A helix-borne tyrosine, flanked by methionine, phenylalanine and alanine side chains, was the most distinctive residue of this site on a CarD-like/TRCF domain protein. The binder was an 81-residue helical miniprotein. All structures and binding effects described here were computational predictions, with no experimental measurement behind them.

Target sequence: MSRFQAGALVVYGNLGVHEVEGVGLRRFCDEPAREYYTLRPYFSDSHDRSYIPTEKEAALRPVTPAQQAAADLARIKTEKLPIPAGVQTALAEHYQALLHTNDFYQYLTLFKELGQKQTQQQSRGRKINAMDAYFYQMVERVLREELAVAFGESQQEAGRRLLEILR

Starting binder: DEESYDERMKRAARRLIEKLEEALENGEDDFEEIKELFQEFIRKFPGIPSRVLENILEFHEKQKDFSALVILLIVELKSLL

Backbone model:
């Protein structure tokens, strides 16, 4: 794995696309100083920064290159995935496990599972529950941000591209 | 003698998980208590990805589904262990 340099765009799990502003020693509270990435939310006007120790950089991944993203979108569109059902705590663990892979294709898998569930419930005049809605809204936002960067397009255009995998 | 930050953070996270599991089991709905406990946790351990926990708390304020809140918080805390 390569170290991320200042200016690199990364996906920081369910917090979405961030720019690496730099890396350097930082001390928090009475903790010994250690090396941290400083991350800026890329699509936010917020002055908030995230700090992650360089030893935990496995939580970061580069934005998926356009050619790979296009291939993965085409592949997931043809996959037959189950609509998630069952006990809520087991479902939350399943969704979290997909996110914990820190893998673009598994994020697409989660989006498609929940998107299909939402479509099914809407056809029955219902809504998905609050827990499902949380994961769906979050994974959609992260993927939309990533695709906007990958294809050099607006978040609106990326969102429309993403929805095509549900059709 | 000296417990590391990570060990102290994980111990605090386990205590919060126990509290949340108890609340889910008993049907107790005290969002303000949960919010205060998590705000203190976030303040104590600034190296964690606190924005995720804050997003969950903010989501609850709109949806007002206590079971969903507790389940979401538990899975996020477990990810820290």
């Amino acid at each position: 794995m390569s170290r991320f340099q200042a200016g690199a765009l990364v996906v920081y799990g369910n917090l979405g696309v961030h720019e690496v502003e730099g890396v350097g020693l930082r001390r928090f509270c009475d903790e010994p100083a250690r090396e941290y990435y400083t991350l800026r939310p890329y699509f936010s006007d917020s002055h908030d920064r995230s700090y992650i120790p360089t030893e935990k950089e496995a939580a970061l991944r580069p934005v998926t290159p356009a050619q790979q993203a296009a291939a993965d979108l085409a592949r997931i569109k043809t996959e037959k995935l189950p609509i998630p059902a069952g006990v809520q705590t087991a479902l939350a663990e399943h969704y979290q496990a997909l996110l914990h892979t820190n893998d673009f294709y598994q994020y697409l898998t989660l989006f498609k599972e929940l998107g299909q569930k939402q479509t099914q419930q809407q056809s029955r005049g219902r809504k998905i529950n609050a827990m499902d809605a949380y994961f769906y809204q979050m994974v959609e936002r992260v993927l939309r941000e990533e695709l906007a960067v990958a294809f050099g397009e607006s978040q609106q255009e990326a969102g429309r591209r993403l929805l095509e995998i549900l059709r | 003698d000296e417990e590391s930050y990570d060990e102290r953070m994980k111990r605090a996270a386990r205590r919060l998980i126990e509290k949340l599991e108890e609340a889910l089991e008993n049907g107790e709905d005290d969002f303000e208590e949960i919010k205060e406990l998590f705000q203190e946790f976030i303040r104590k351990f600034p190296g964690i990805p606190s924005r995720v926990l804050e997003n969950i708390l903010e989501f609850h304020e709109k949806q007002k589904d206590f079971s969903a809140l507790v389940i979401l918080l538990i899975v996020e805390l477990k990810s820290l262990l």

That tyrosine was the target's Y134. In the starting model, binder helices 3 and 4 covered it and its neighbors A130, M131, A133 and F135, and helix 4 also ran along target residues T89 to Q96. Binder R51 and V52 met target L15, while helix 1 and the loop residue P46 reached target residues F28 to E31. Each mutant was made from the incumbent, the best design so far, and compared with it.

F59H strengthened predicted binding. In binder helix 3, the phenylalanine had rested against target A130, A133 and Y134. Histidine stayed against A133 and Y134 and formed a hydrogen bond to the backbone of A130. A flat ring that could also donate a hydrogen bond probably suited this spot, where nonpolar side chains bordered an accessible backbone. This mutant became the incumbent.

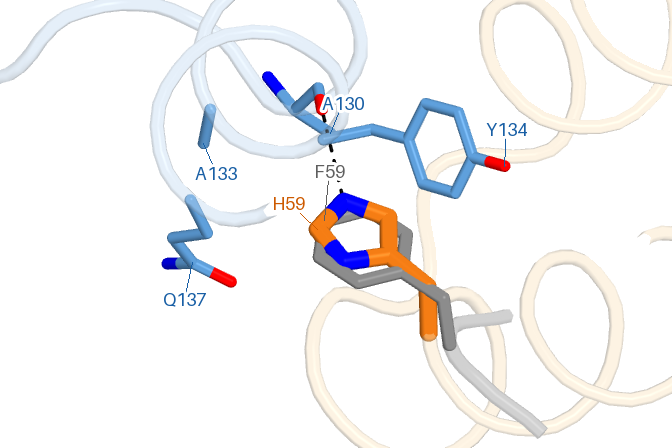
F59H beside target A130, A133, Y134 and Q137, with the old side chain in gray, the new one in orange and target residues in blue. Here and below, any dashes link polar atoms that lie close in one sampled model; the text goes by what most predictions agree on, which may be fewer bonds.

L72I left the ranking essentially unchanged. In helix 4, leucine had reached target M131, Y134 and F135, whereas isoleucine, branched closer to the backbone, reached only M131 and Y134. Binder E76 lost its hydrogen bond to target Q96, but binder D6 gained a salt bridge to target K56, and binder P49 settled against target Y12 and L15. These changes may have offset one another. The mutation was not kept.

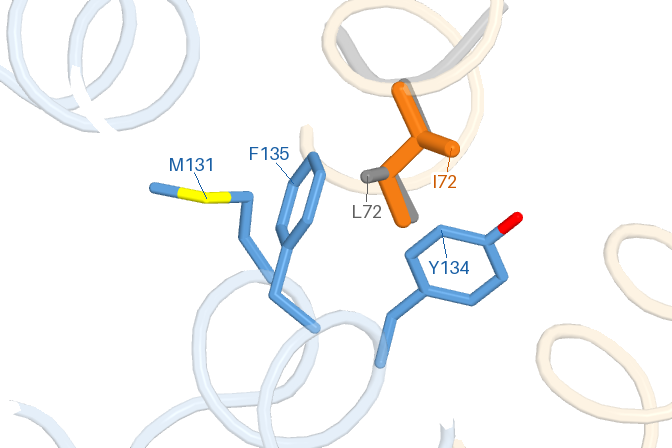
L72I with target M131, Y134 and F135.

S4T also ranked about level with the incumbent. Neither serine nor threonine at this position near the binder's N-terminus touched the target consistently, so the extra methyl group had little to act on. Neighboring binder Y5 picked up a contact with target C29, and the incumbent stayed.

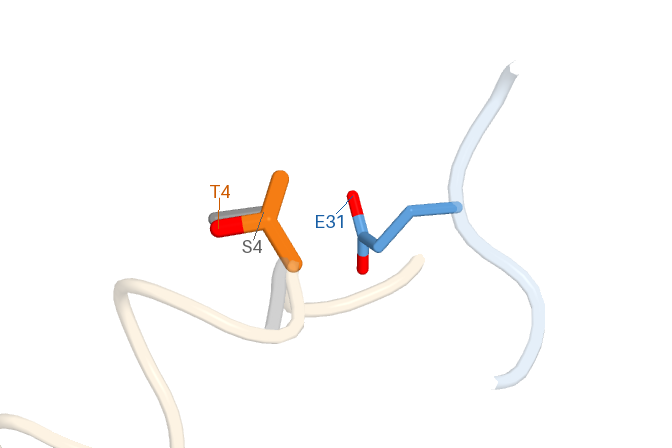
S4T with target E31.

R51I+H59N+L72P ranked far worse. No reliable binding arrangement emerged, so the new contacts could not be read. The mutations replaced binder side chains that had met target L15, the A130 backbone and the patch around Y134. Proline, which lacks a backbone NH, could have disrupted helix 4, although its effect could not be separated from the others.

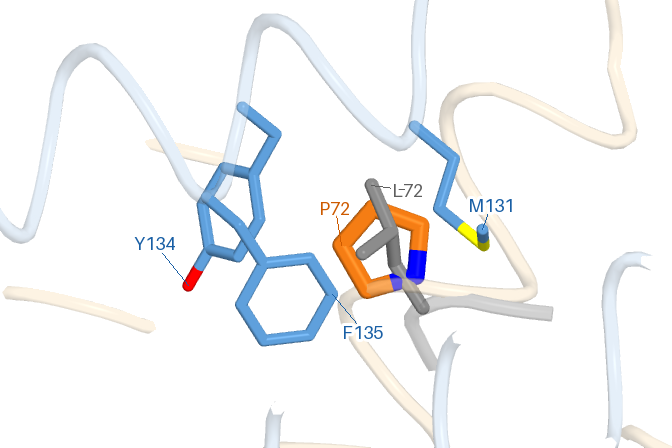
L72P with target M131, Y134 and F135.

With I56P, predicted binding was much weaker. Proline still touched target Y134, as isoleucine had, but binder A68 lost target A130 and binder E76 lost its hydrogen bond to target Q96. New contacts from binder D6 and P49 did not make up for the mutation. The likeliest explanation was that proline distorted helix 3, which presented several side chains to the target.

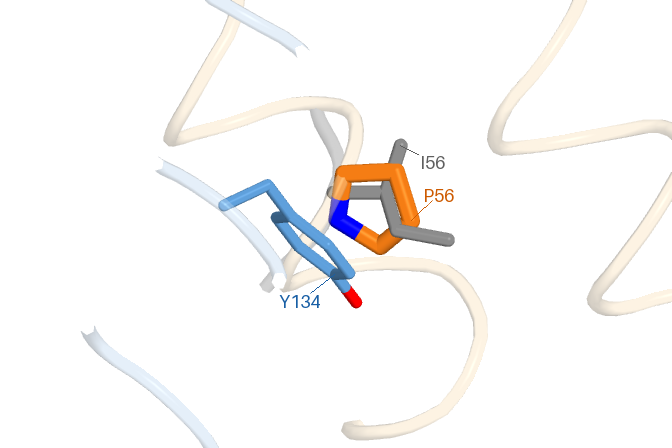
I56P with target Y134.

S4T+G47L+L72I gave stronger predicted binding. Binder G47, in the loop before helix 3, had made no lasting contact, while leucine there lay against target F28 and Y36, aromatic partners well suited to an aliphatic side chain. Binder T4 only grazed target E31. I72 again met target M131 and Y134, with the same D6 and P49 gains and E76 loss as before.

S4T and L72I had each been neutral alone, which made the new leucine contact a plausible explanation, but G47L was never tested by itself and the gain belonged to the combination. All three mutations joined F59H in the new incumbent.

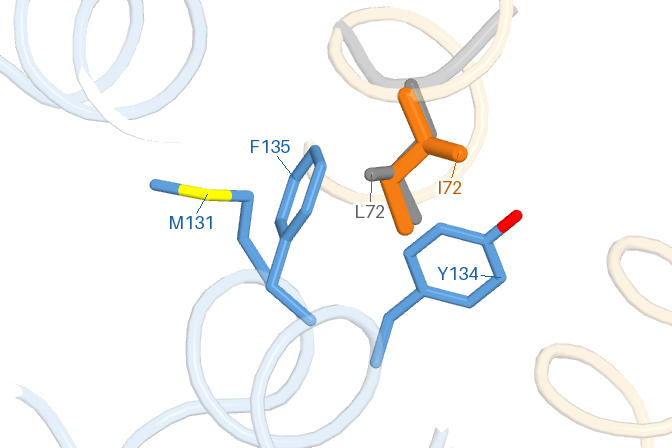
L72I, from the combined mutant, with target M131, Y134 and F135.

R51K+F66M+S79E ranked much worse. Binder K51 kept arginine's contact with target L15 but sat near the like-charged target R141. Binder position 66, in helix 4, stayed clear of the target with either side chain. At the far end of that helix, E79 traded serine's contact with target Q96 for one with N14 and a hydrogen bond to H100. Meanwhile binder I56 lost target Y134, and H59 lost both A133 and its bond to the A130 backbone. This loosening of helix 3 may have mattered, but no single mutation could be blamed.

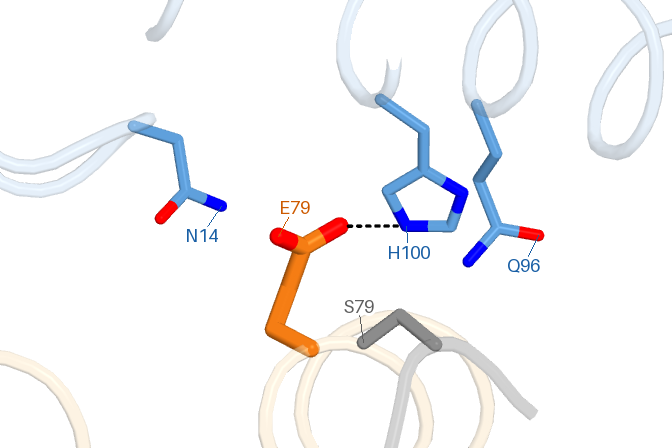
S79E with target N14, Q96 and H100.

P49L+R51I+H59M sharply weakened predicted binding. The binder's loop proline had rested on target Y12 and L15, and leucine held neither. Binder I51 still met L15, though V52 no longer did. Methionine at binder position 59 kept only target Y134, and its side chain could not donate the hydrogen bond to A130. Binder L47 gained target Y51, but overall the more hydrophobic side chains appeared to fit less well.

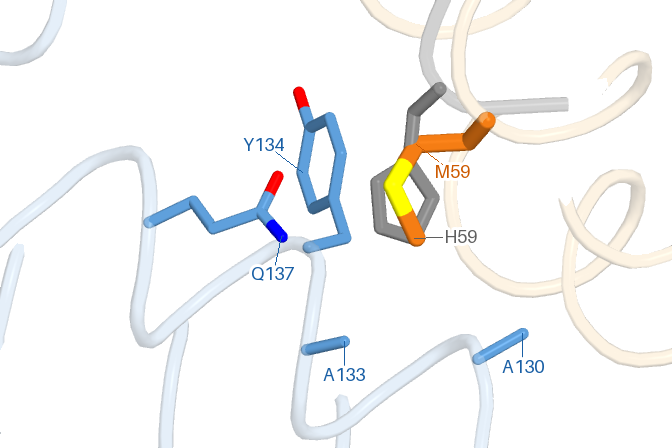
H59M with target A130, A133, Y134 and Q137.

V52A+Q63E+S79E made no clear difference to the ranking. In helix 3, the smaller A52 only brushed target N14, L15 and Y134, where valine had sat against L15, and E63 met target A130 just as glutamine had. Binder E79 kept target Q96 and added a hydrogen bond to H100, while binder E76 lost its bond to target Y134. Gains and losses may have balanced, and none of the mutations was retained.

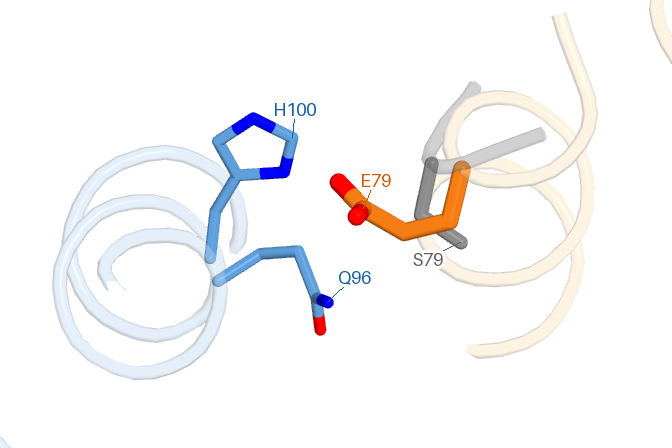
S79E with target Q96 and H100.

After F38I, predicted binding was about the same. This helix 2 position lay away from the target before and after, and the binder seemed to accept the smaller hydrophobic residue. Binder E76 lost its bond to target Y134 and binder S79 lost target Q96, suggesting that neither contact was decisive. The incumbent stood.

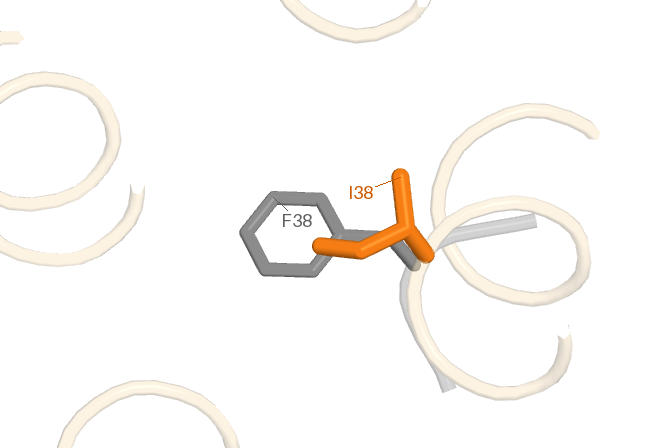
F38I, with no target residue near enough to be drawn.

Q63E+E76Q+S79E ranked alongside the incumbent and did not replace it. Binder E63 stayed on target A130. In helix 4, E76 had hydrogen-bonded to target N14 and Y134, and the neutral Q76 bonded to N14 and Q96 instead. E79 again reached target Q96 and bonded to H100. This polar edge seemed to allow alternative hydrogen bonds without rewarding them.

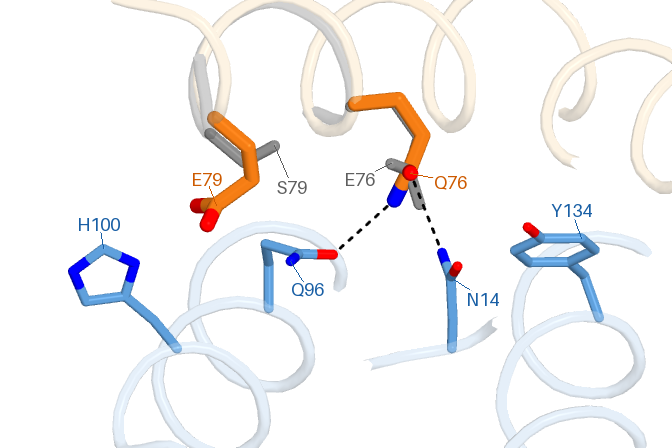
E76Q and S79E with target N14, Q96, H100 and Y134.

R51K alone had no clear effect on predicted binding and was not adopted. Lysine lay against target L15 as arginine had, presumably through the nonpolar stretch that both side chains share. The large drop with R51K+F66M+S79E therefore could not be attributed to this mutation by itself.

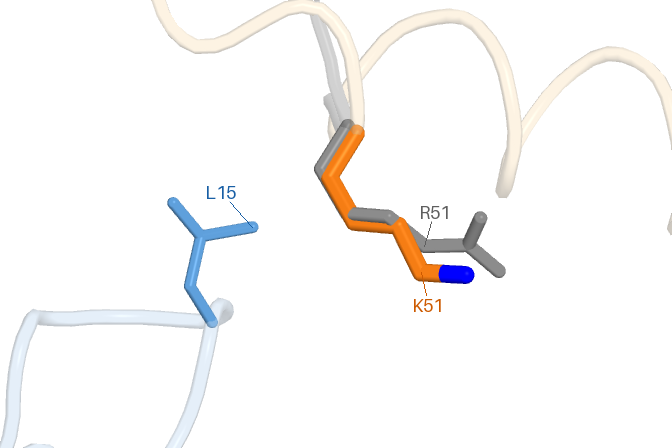
R51K with target L15.

P46A+K62P+Q63N fell far down the ranking. Binder A46 lost the loop proline's contact with target C29, and the shorter N63 no longer reached target A130. Binder position 62 had no stable target contact with either residue, but proline there could have disturbed helix 3. The binder shifted on the target, its Y5 losing E31 and its L47 losing Y36. The mutations' separate contributions were unresolved.

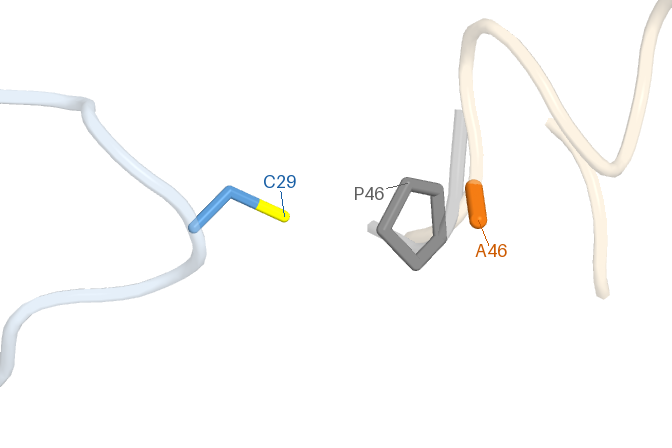
P46A with target C29.

For R51F+H59E+Q63F, predicted binding was far weaker. Binder F51 failed to hold target L15, and E59 kept none of histidine's contacts with target A130, A133 and Y134. A carboxylate would be a poor partner for a backbone carbonyl in nonpolar surroundings. Binder F63 still touched A130, but D65 and A68 lost it, and V52 lost L15. Together the mutations seemed to unseat both ends of helix 3.

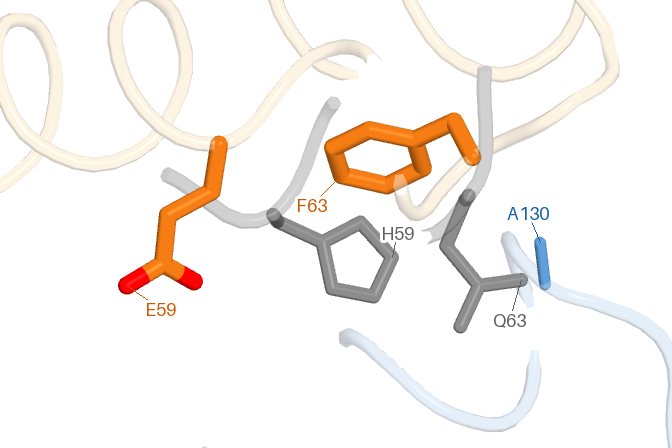
H59E and Q63F with target A130, the old binder being superimposed on the new pose.

D6M+R8Y+P49R likewise ranked far worse. In helix 1, binder D6 and R8 had formed salt bridges with target K56 and E31. Uncharged M6 only skimmed K56, and Y8 made no persistent contact. Binder R49 kept target Y12 and hydrogen-bonded to N14, but gave up L15. Lost charge pairing and a less constrained loop were both plausible causes.

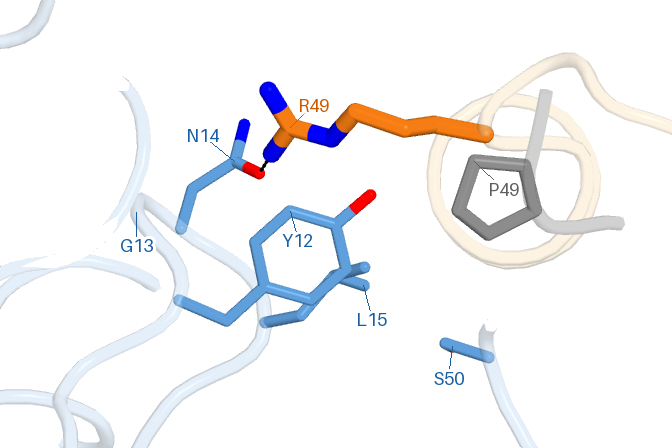
P49R with target Y12, G13, N14, L15 and S50.

Q63E by itself left predicted binding about where it was. Glutamate, similar in length and shape to glutamine, kept the contact with target A130, while binder S79 lost target Q96. Charge seemed to matter little at this position, and the incumbent was retained.

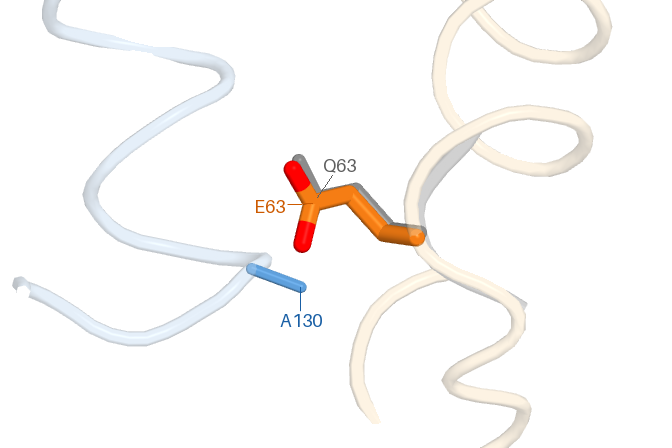
Q63E with target A130.

The best design overall was S4T+G47L+F59H+L72I. It ranked far better than the starting binder, and its interface was predicted with confidence.

Final binder: DEETYDERMKRAARRLIEKLEEALENGEDDFEEIKELFQEFIRKFPLIPSRVLENILEHHEKQKDFSALVIILIVELKSLL

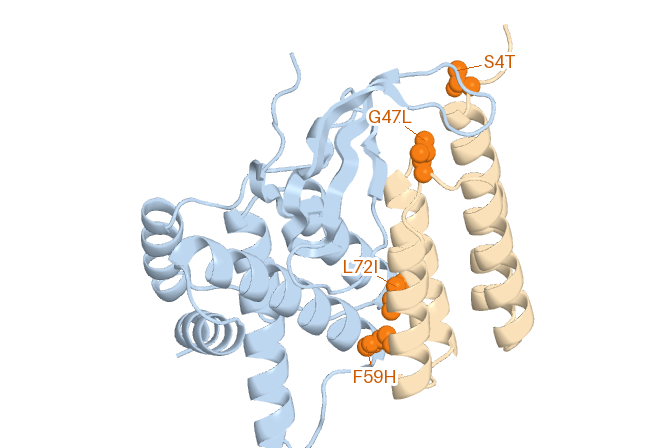
The final complex, with the target in pale blue, the binder in pale orange and side chains that differ from the start as orange spheres.

The predictions favored a binder that covered target Y134 and M131 with hydrophobic side chains: isoleucine at binder position 56, alanine at 68, and leucine or isoleucine at 72. At binder position 59 they favored histidine, which combined ring contact with a hydrogen bond to the target's A130 backbone and was the only mutation to improve the ranking alone.

Across the rest of the site, the best model placed binder L47 against target F28 and Y36, P49 against Y12 and L15, and P46 against C29. Binder D6, R8 and K78 paired with the opposite charges of target K56, E31 and E93, although these pairs were not tested individually. Arginine or lysine served at binder position 51, and glutamine or glutamate at 63. Extra hydrogen bonding to target H100 brought no evident gain.

The clearest thing to avoid was proline in the binder's interface helices, shown directly at position 56 and suggested by combinations at 62 and 72. Mutants that replaced binder H59, P46 or P49, or removed the charges at 6 and 8, also ranked far worse, though always with other mutations present.